# Editing a minibinder against a bacterial VRR-NUC domain protein

Target sequence: MITKPAPLESSIVKAILKYLNSLPECYAVKTYGDAKRAGTPDIDGCLKGRSLKLEVKRPEPYGTPLTKLQAETLERWRKAGAITGVVRSVQDVKELLQKEGVIEK

Starting binder, 65 residues: LNRRDYREIFDDYLPEARRAGEVPPPLSPEQDEAMLRTFVGYVLGLGAGESPEAQRQIDAVLRQQ

This is the structural model for those sequences.
Amino acid sequence: MITKPAPLESSIVKAILKYLNSLPECYAVKTYGDAKRAGTPDIDGCLKGRSLKLEVKRPEPYGTPLTKLQAETLERWRKAGAITGVVRSVQDVKELLQKEGVIEK
Amino acid sequence: LNRRDYREIFDDYLPEARRAGEVPPPLSPEQDEAMLRTFVGYVLGLGAGESPEAQRQIDAVLRQQ
């Protein structure tokens, strides 16, 4: 039996952080949540002066669904002006940043 | 991200995934390479990376230093 080596959420976070921290004018870190900050997005950063808040999920069908609290937290950050999204890959992050106009490619 | 980046992430991933019961260890260098390629496909948003287009993208990434 060869199971498909679908990444763990932590693996995707690592890849996204390597990508983000390779960008000019970008600094990003993993948030380490505990019970004190339920709903906190997995990645926190700043890109060209914009707050960046990303929730990371495994590729389907793996992982857990976005919770109501996670969705509400992202929406509050979005309304405050942050770049927000639910991402499952480095490509999802690239597409989000392109849509926001903060990278060209 | 280049091959070295993905190799580092994949090497961290394997023992964790094994402890979780999701993957076996690779049995050969060929199996290790196949597992790495599938892993990279997922990280790139290409699913398991099985299409010819996905394979070309995986190849391009893994040829980079």

The site on this VRR-NUC domain protein comprises a proline-rich loop (I2 to L8), the following helix (S11 to Y19), and patches at R58 and P59 and from R88 to Q91. The binder meets it mainly with its first two helices. All structures and binding effects are computed rather than measured.

Each round edits the template, the best binder so far.

## Round 1: V43L

Variant V43L has increased predicted affinity relative to the starting binder. In helix 2, valine contacts target P7 and forms a backbone hydrogen bond with V90. Leucine keeps both and also reaches target I12 and A15. Its extra length probably fills this nonpolar patch better, although binder I9 and Y13 each lose a contact. V43L enters the template.

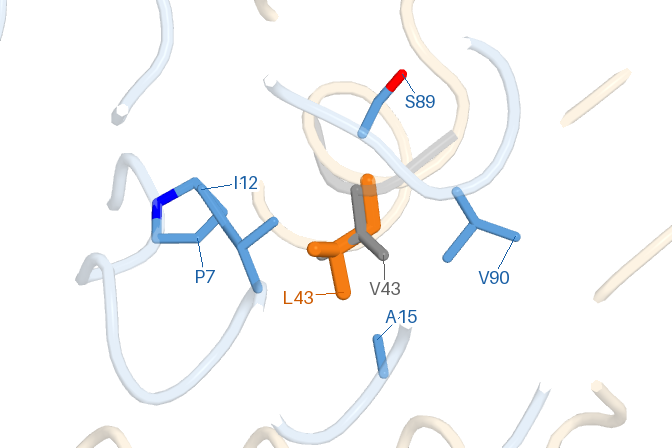
V43L beside target P7, I12, A15, S89 and V90, with the old side chain gray, the new one orange and the target's residues blue. In every panel, a dashed line is a polar contact in that particular model; the text counts only contacts that most of the models share.

## Round 2: S51T

Against the target, S51T is predicted to perform on par with the template. Neither serine nor threonine at this loop position makes a lasting target contact, so the added methyl group has little to offer. The template stays.

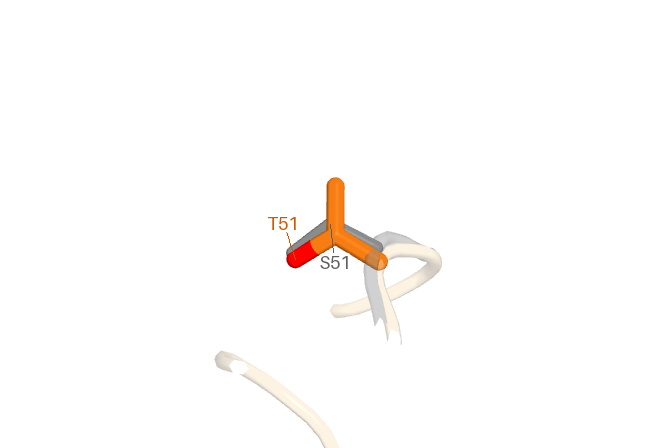
S51T, with no target residue near enough to draw.

## Round 3: P25E+L43F

Put simply, P25E+L43F is expected to make the binder stick far less tightly. Loop position 25 stays clear of the target. Phenylalanine at 43 adds target S11 to leucine's contacts but loses the backbone bond to V90. The ring may be too bulky, though losing the loop's rigid proline could also matter. Both edits are dropped.

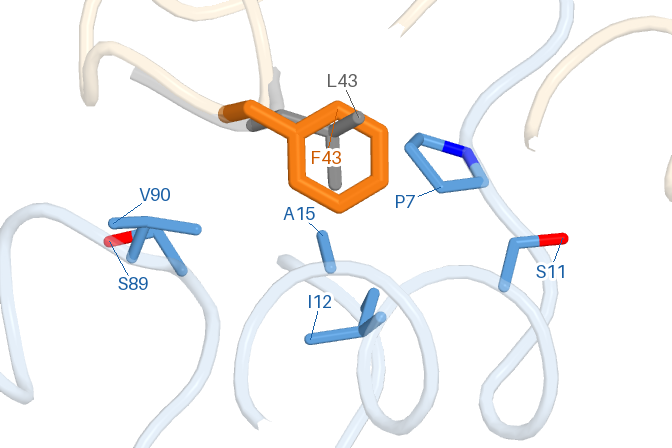
L43F among target P7, S11, I12, A15, S89 and V90.

## Round 4: D12Y+E16T

Variant D12Y+E16T has sharply decreased predicted affinity. Both edits remove acids from helix 1. Tyrosine lies against target K14 but cannot replace aspartate's salt bridge, while threonine retains target L8 and loses the hydrogen bond to S10. Either loss could contribute, and neither edit is kept.

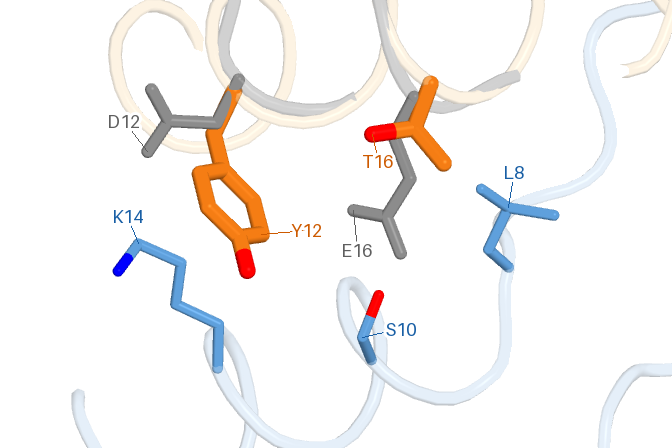
D12Y and E16T with target L8, S10 and K14.

## Round 5: E16D+E22D

E16D+E22D is predicted to perform worse than the template. Each acid keeps its charge but becomes one carbon shorter. Binder D16 only grazes target L8 and no longer bonds to S10, while loop residue D22 gives up the salt bridge to target R58. Charge apparently cannot make up for lost reach. The template stands.

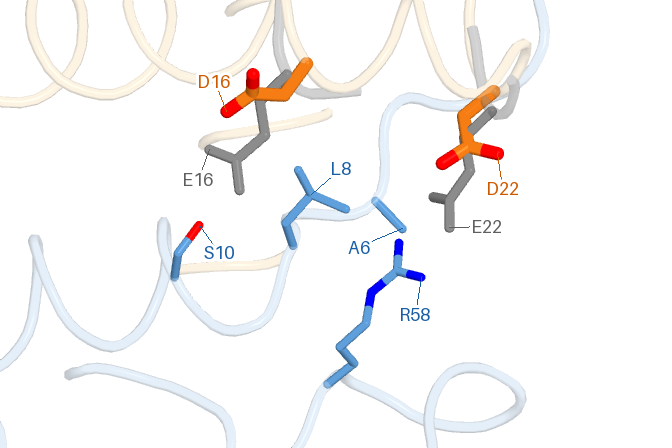
E16D and E22D near target A6, L8, S10 and R58.

## Round 6: Q57R

With Q57R, the binder is expected to stick about as tightly as before. Glutamine in helix 3 has no regular target contact, and the longer arginine merely brushes target Q91. The edit is not retained.

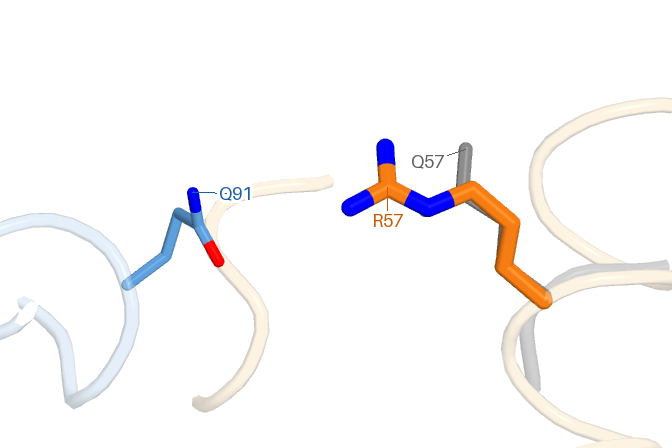
Q57R near target Q91.

## Round 7: I9H+E50Q

Variant I9H+E50Q falls far below the template in predicted affinity. Isoleucine in helix 1 rests against target S11, K14 and A15, whereas the flatter, more polar histidine loses S11. Neutralizing loop residue E50 removes the template's salt bridge to target K4. Poorer fit and lost charge pairing may both contribute, and the pair is discarded.

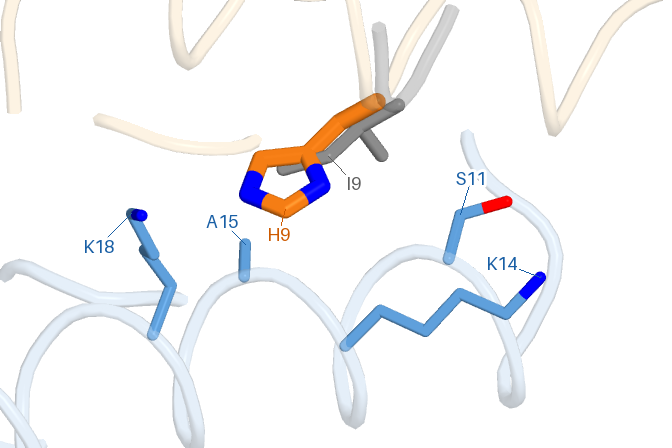
I9H facing target S11, K14, A15 and K18.

## Round 8: A20R+L27E

A20R+L27E is predicted to perform better than the template. Alanine in helix 1 makes no steady target contact, but arginine reaches target L8. That contact may outweigh the like charge of nearby target R58 and the loss of binder E16's bond to S10. Loop position 27 stays off the interface, though an indirect effect is possible. Both edits join the template.

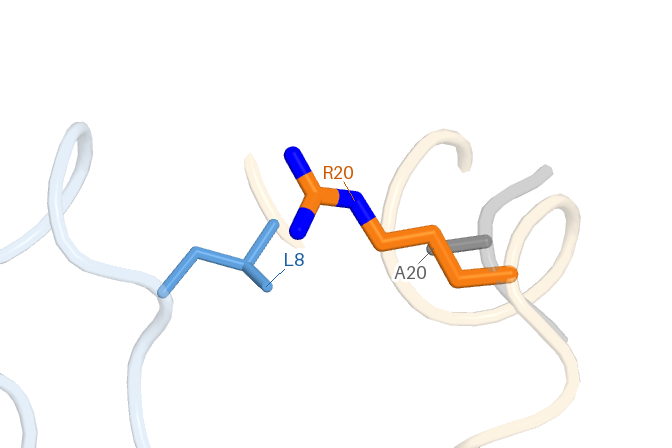
A20R beside target L8.

## Round 9: Y13N+L44Y

Y13N+L44Y is expected to loosen binding greatly. Tyrosine in helix 1 covers target P5 through L8 and hydrogen-bonds to the A6 backbone. The small asparagine bonds to target L8 and S11 instead, abandoning P5 through P7. In helix 2, position 44 trades glancing contacts for a backbone bond to target Q91. The new bonds seemingly cannot replace the ring's broad coverage. Neither edit is kept.

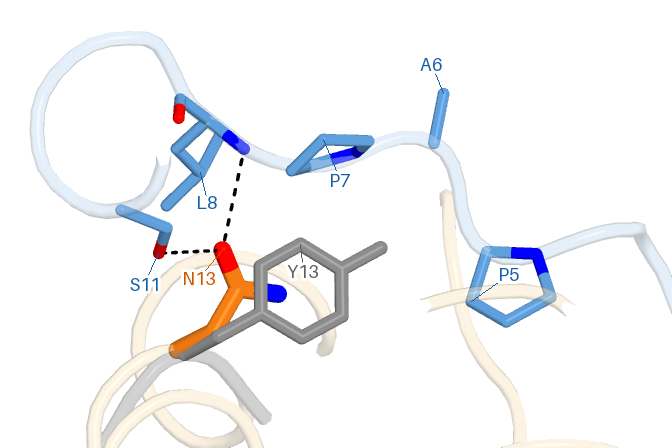
Y13N with target P5, A6, P7, L8 and S11.

## Round 10: E8A+Y13M

Variant E8A+Y13M has decreased predicted affinity. Alanine in helix 1 gives up glutamate's salt bridge to target K18. Methionine holds target P7 and L8 but loses P5, A6 and the hydrogen bond. A flexible nonpolar chain appears to do only part of tyrosine's job, though the two edits' effects cannot be separated. The template is unchanged.

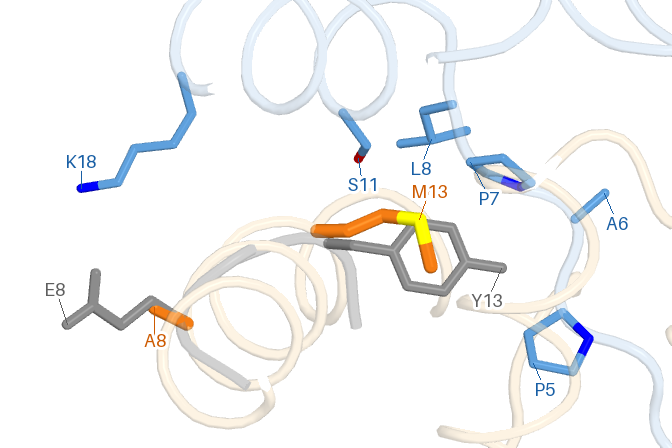
E8A and Y13M with target P5 through L8, S11 and K18.

## Round 11: L43P

L43P is predicted to perform far worse than the template. Proline keeps the backbone bond to target V90 and adds one to Q91, but loses contact with P7, I12 and A15. It may also distort helix 2. This single edit suggests that backbone bonds alone are not enough here. Leucine stays.

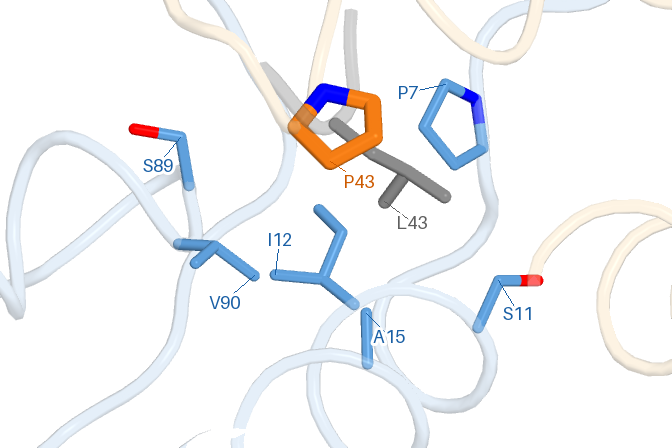
L43P near target P7, S11, I12, A15, S89 and V90.

## Round 12: Q31K+Y42R

Q31K+Y42R is expected to make the binder stick much less tightly. Both positions lie in helix 2, where 31 has no steady target contact in either template or variant. Tyrosine at 42 touches target P5, A6, P7 and P59. Arginine gains hydrogen bonds to the target's K4 and P5 backbone but loses P59. Aromatic faces fit well against proline rings, so the missing ring is a plausible cause. Both edits are dropped.

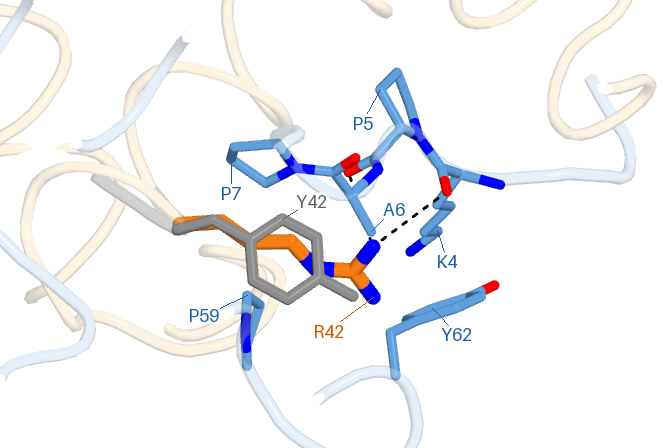
Y42R among target K4 through P7, P59 and Y62.

## Round 13: E22L+Y42F

Variant E22L+Y42F roughly matches the template in predicted affinity. Phenylalanine preserves all of tyrosine's contacts and adds target Y62, suggesting that the hydroxyl is dispensable. Leucine at 22 forfeits the salt bridge to target R58, but binder R20 also ceases to sit near that like charge. Gains and losses may cancel. The template stays.

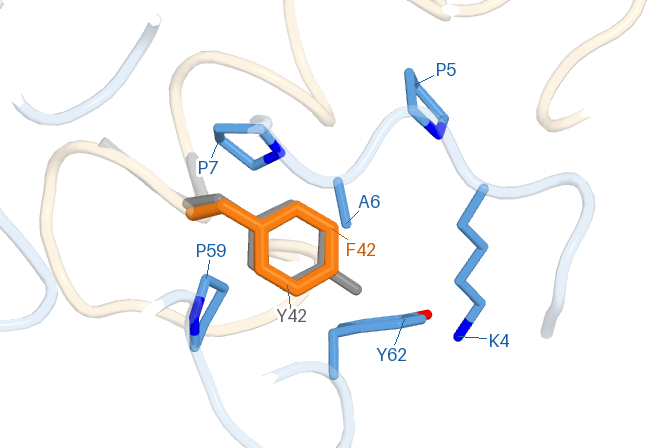
Y42F among target K4 through P7, P59 and Y62.

## Round 14: Y13I+F39W

Y13I+F39W is predicted to perform much worse than the template. Isoleucine leaves the target's proline-rich loop for S10, S11 and K14. The larger tryptophan in helix 2 adds target A6 and L8 to phenylalanine's P7 and S11, while binder E16 and R20 both lose L8. Helix 1 seems to sit less favorably, through either edit or both. Neither is retained.

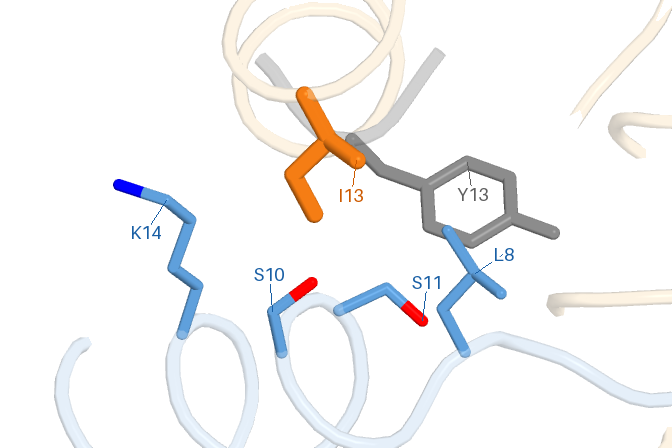
Y13I with target L8, S10, S11 and K14, the old binder laid onto the new pose.

## Round 15: Y42K+E50Q

With Y42K+E50Q, the binder is expected to hold on far less tightly. Lysine bonds to the target's P5 backbone and retains A6 and P7 but, like arginine, misses P59. Glutamine at 50 again breaks the salt bridge to target K4. Losing the ring and the acid could each be costly, and the pair is discarded.

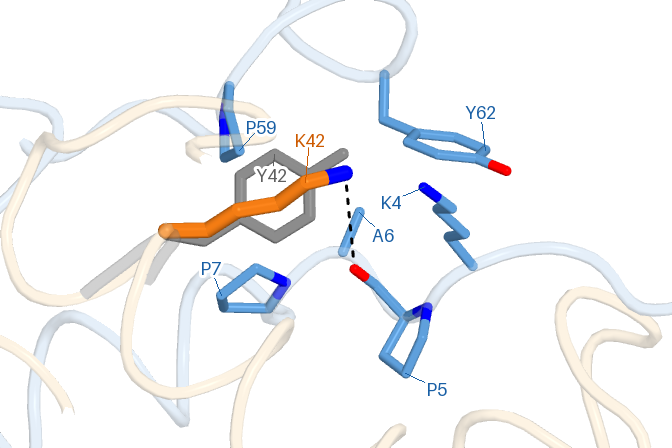
Y42K among target K4 through P7, P59 and Y62.

## Round 16: E8K+P25Q

Variant E8K+P25Q has increased predicted affinity. Lysine at 8 loses the salt bridge to target K18, and neither new side chain makes a lasting target contact. Binder L1 gains target Y19, but it also does so in several poorer variants, so the contacts do not explain the improvement. Both edits enter the template.

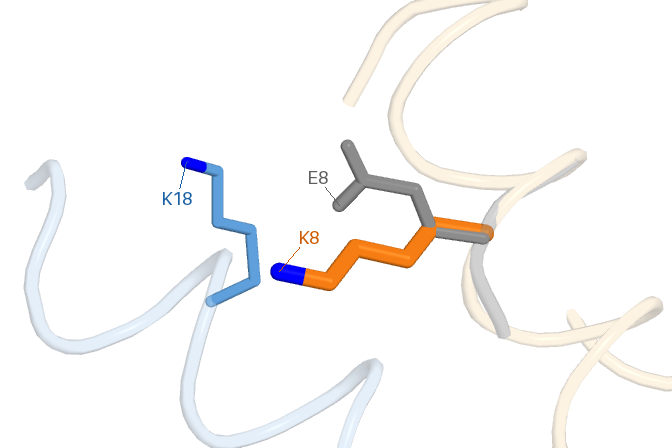
E8K near target K18.

## The resulting binder

The best design carries E8K+A20R+P25Q+L27E+V43L. It is predicted to bind far better than the start, with a confidently modelled interface.

Final sequence: LNRRDYRKIFDDYLPEARRRGEVPQPESPEQDEAMLRTFVGYLLGLGAGESPEAQRQIDAVLRQQ

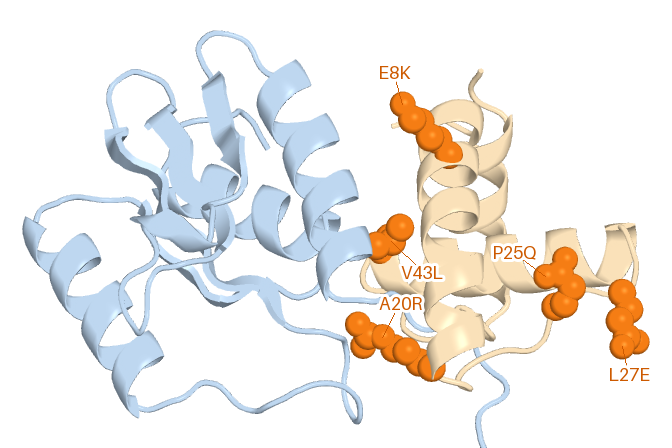
The final complex, with the target pale blue, the binder pale orange and side chains that differ from the start as orange spheres.

## What this target wants

The predictions favor aromatic rings against the target's proline-rich loop: tyrosine at binder position 13, and tyrosine or phenylalanine at 42. Binder V23, M35, T38 and F39 add to this nonpolar cover. Position 43 does best with leucine, which spans target P7, I12 and A15 while keeping the backbone bond to V90. This is the only gain traced to a single edit.

Around that core, the favored design keeps binder I9 against the target helix, with E16 and R20 reaching target L8. Binder D5, D12 and E50 pair with target K18, K14 and K4, respectively. The salt bridges from binder positions 8 and 22 appear expendable, and the edits at 51 and 57 make little difference.

The predictions argue against proline at 43 and, less directly because the edits come in pairs, against phenylalanine at 43, nonaromatic residues at 13 or 42, histidine at 9, shorter side chains at 16, and removing the acids at 12 or 50.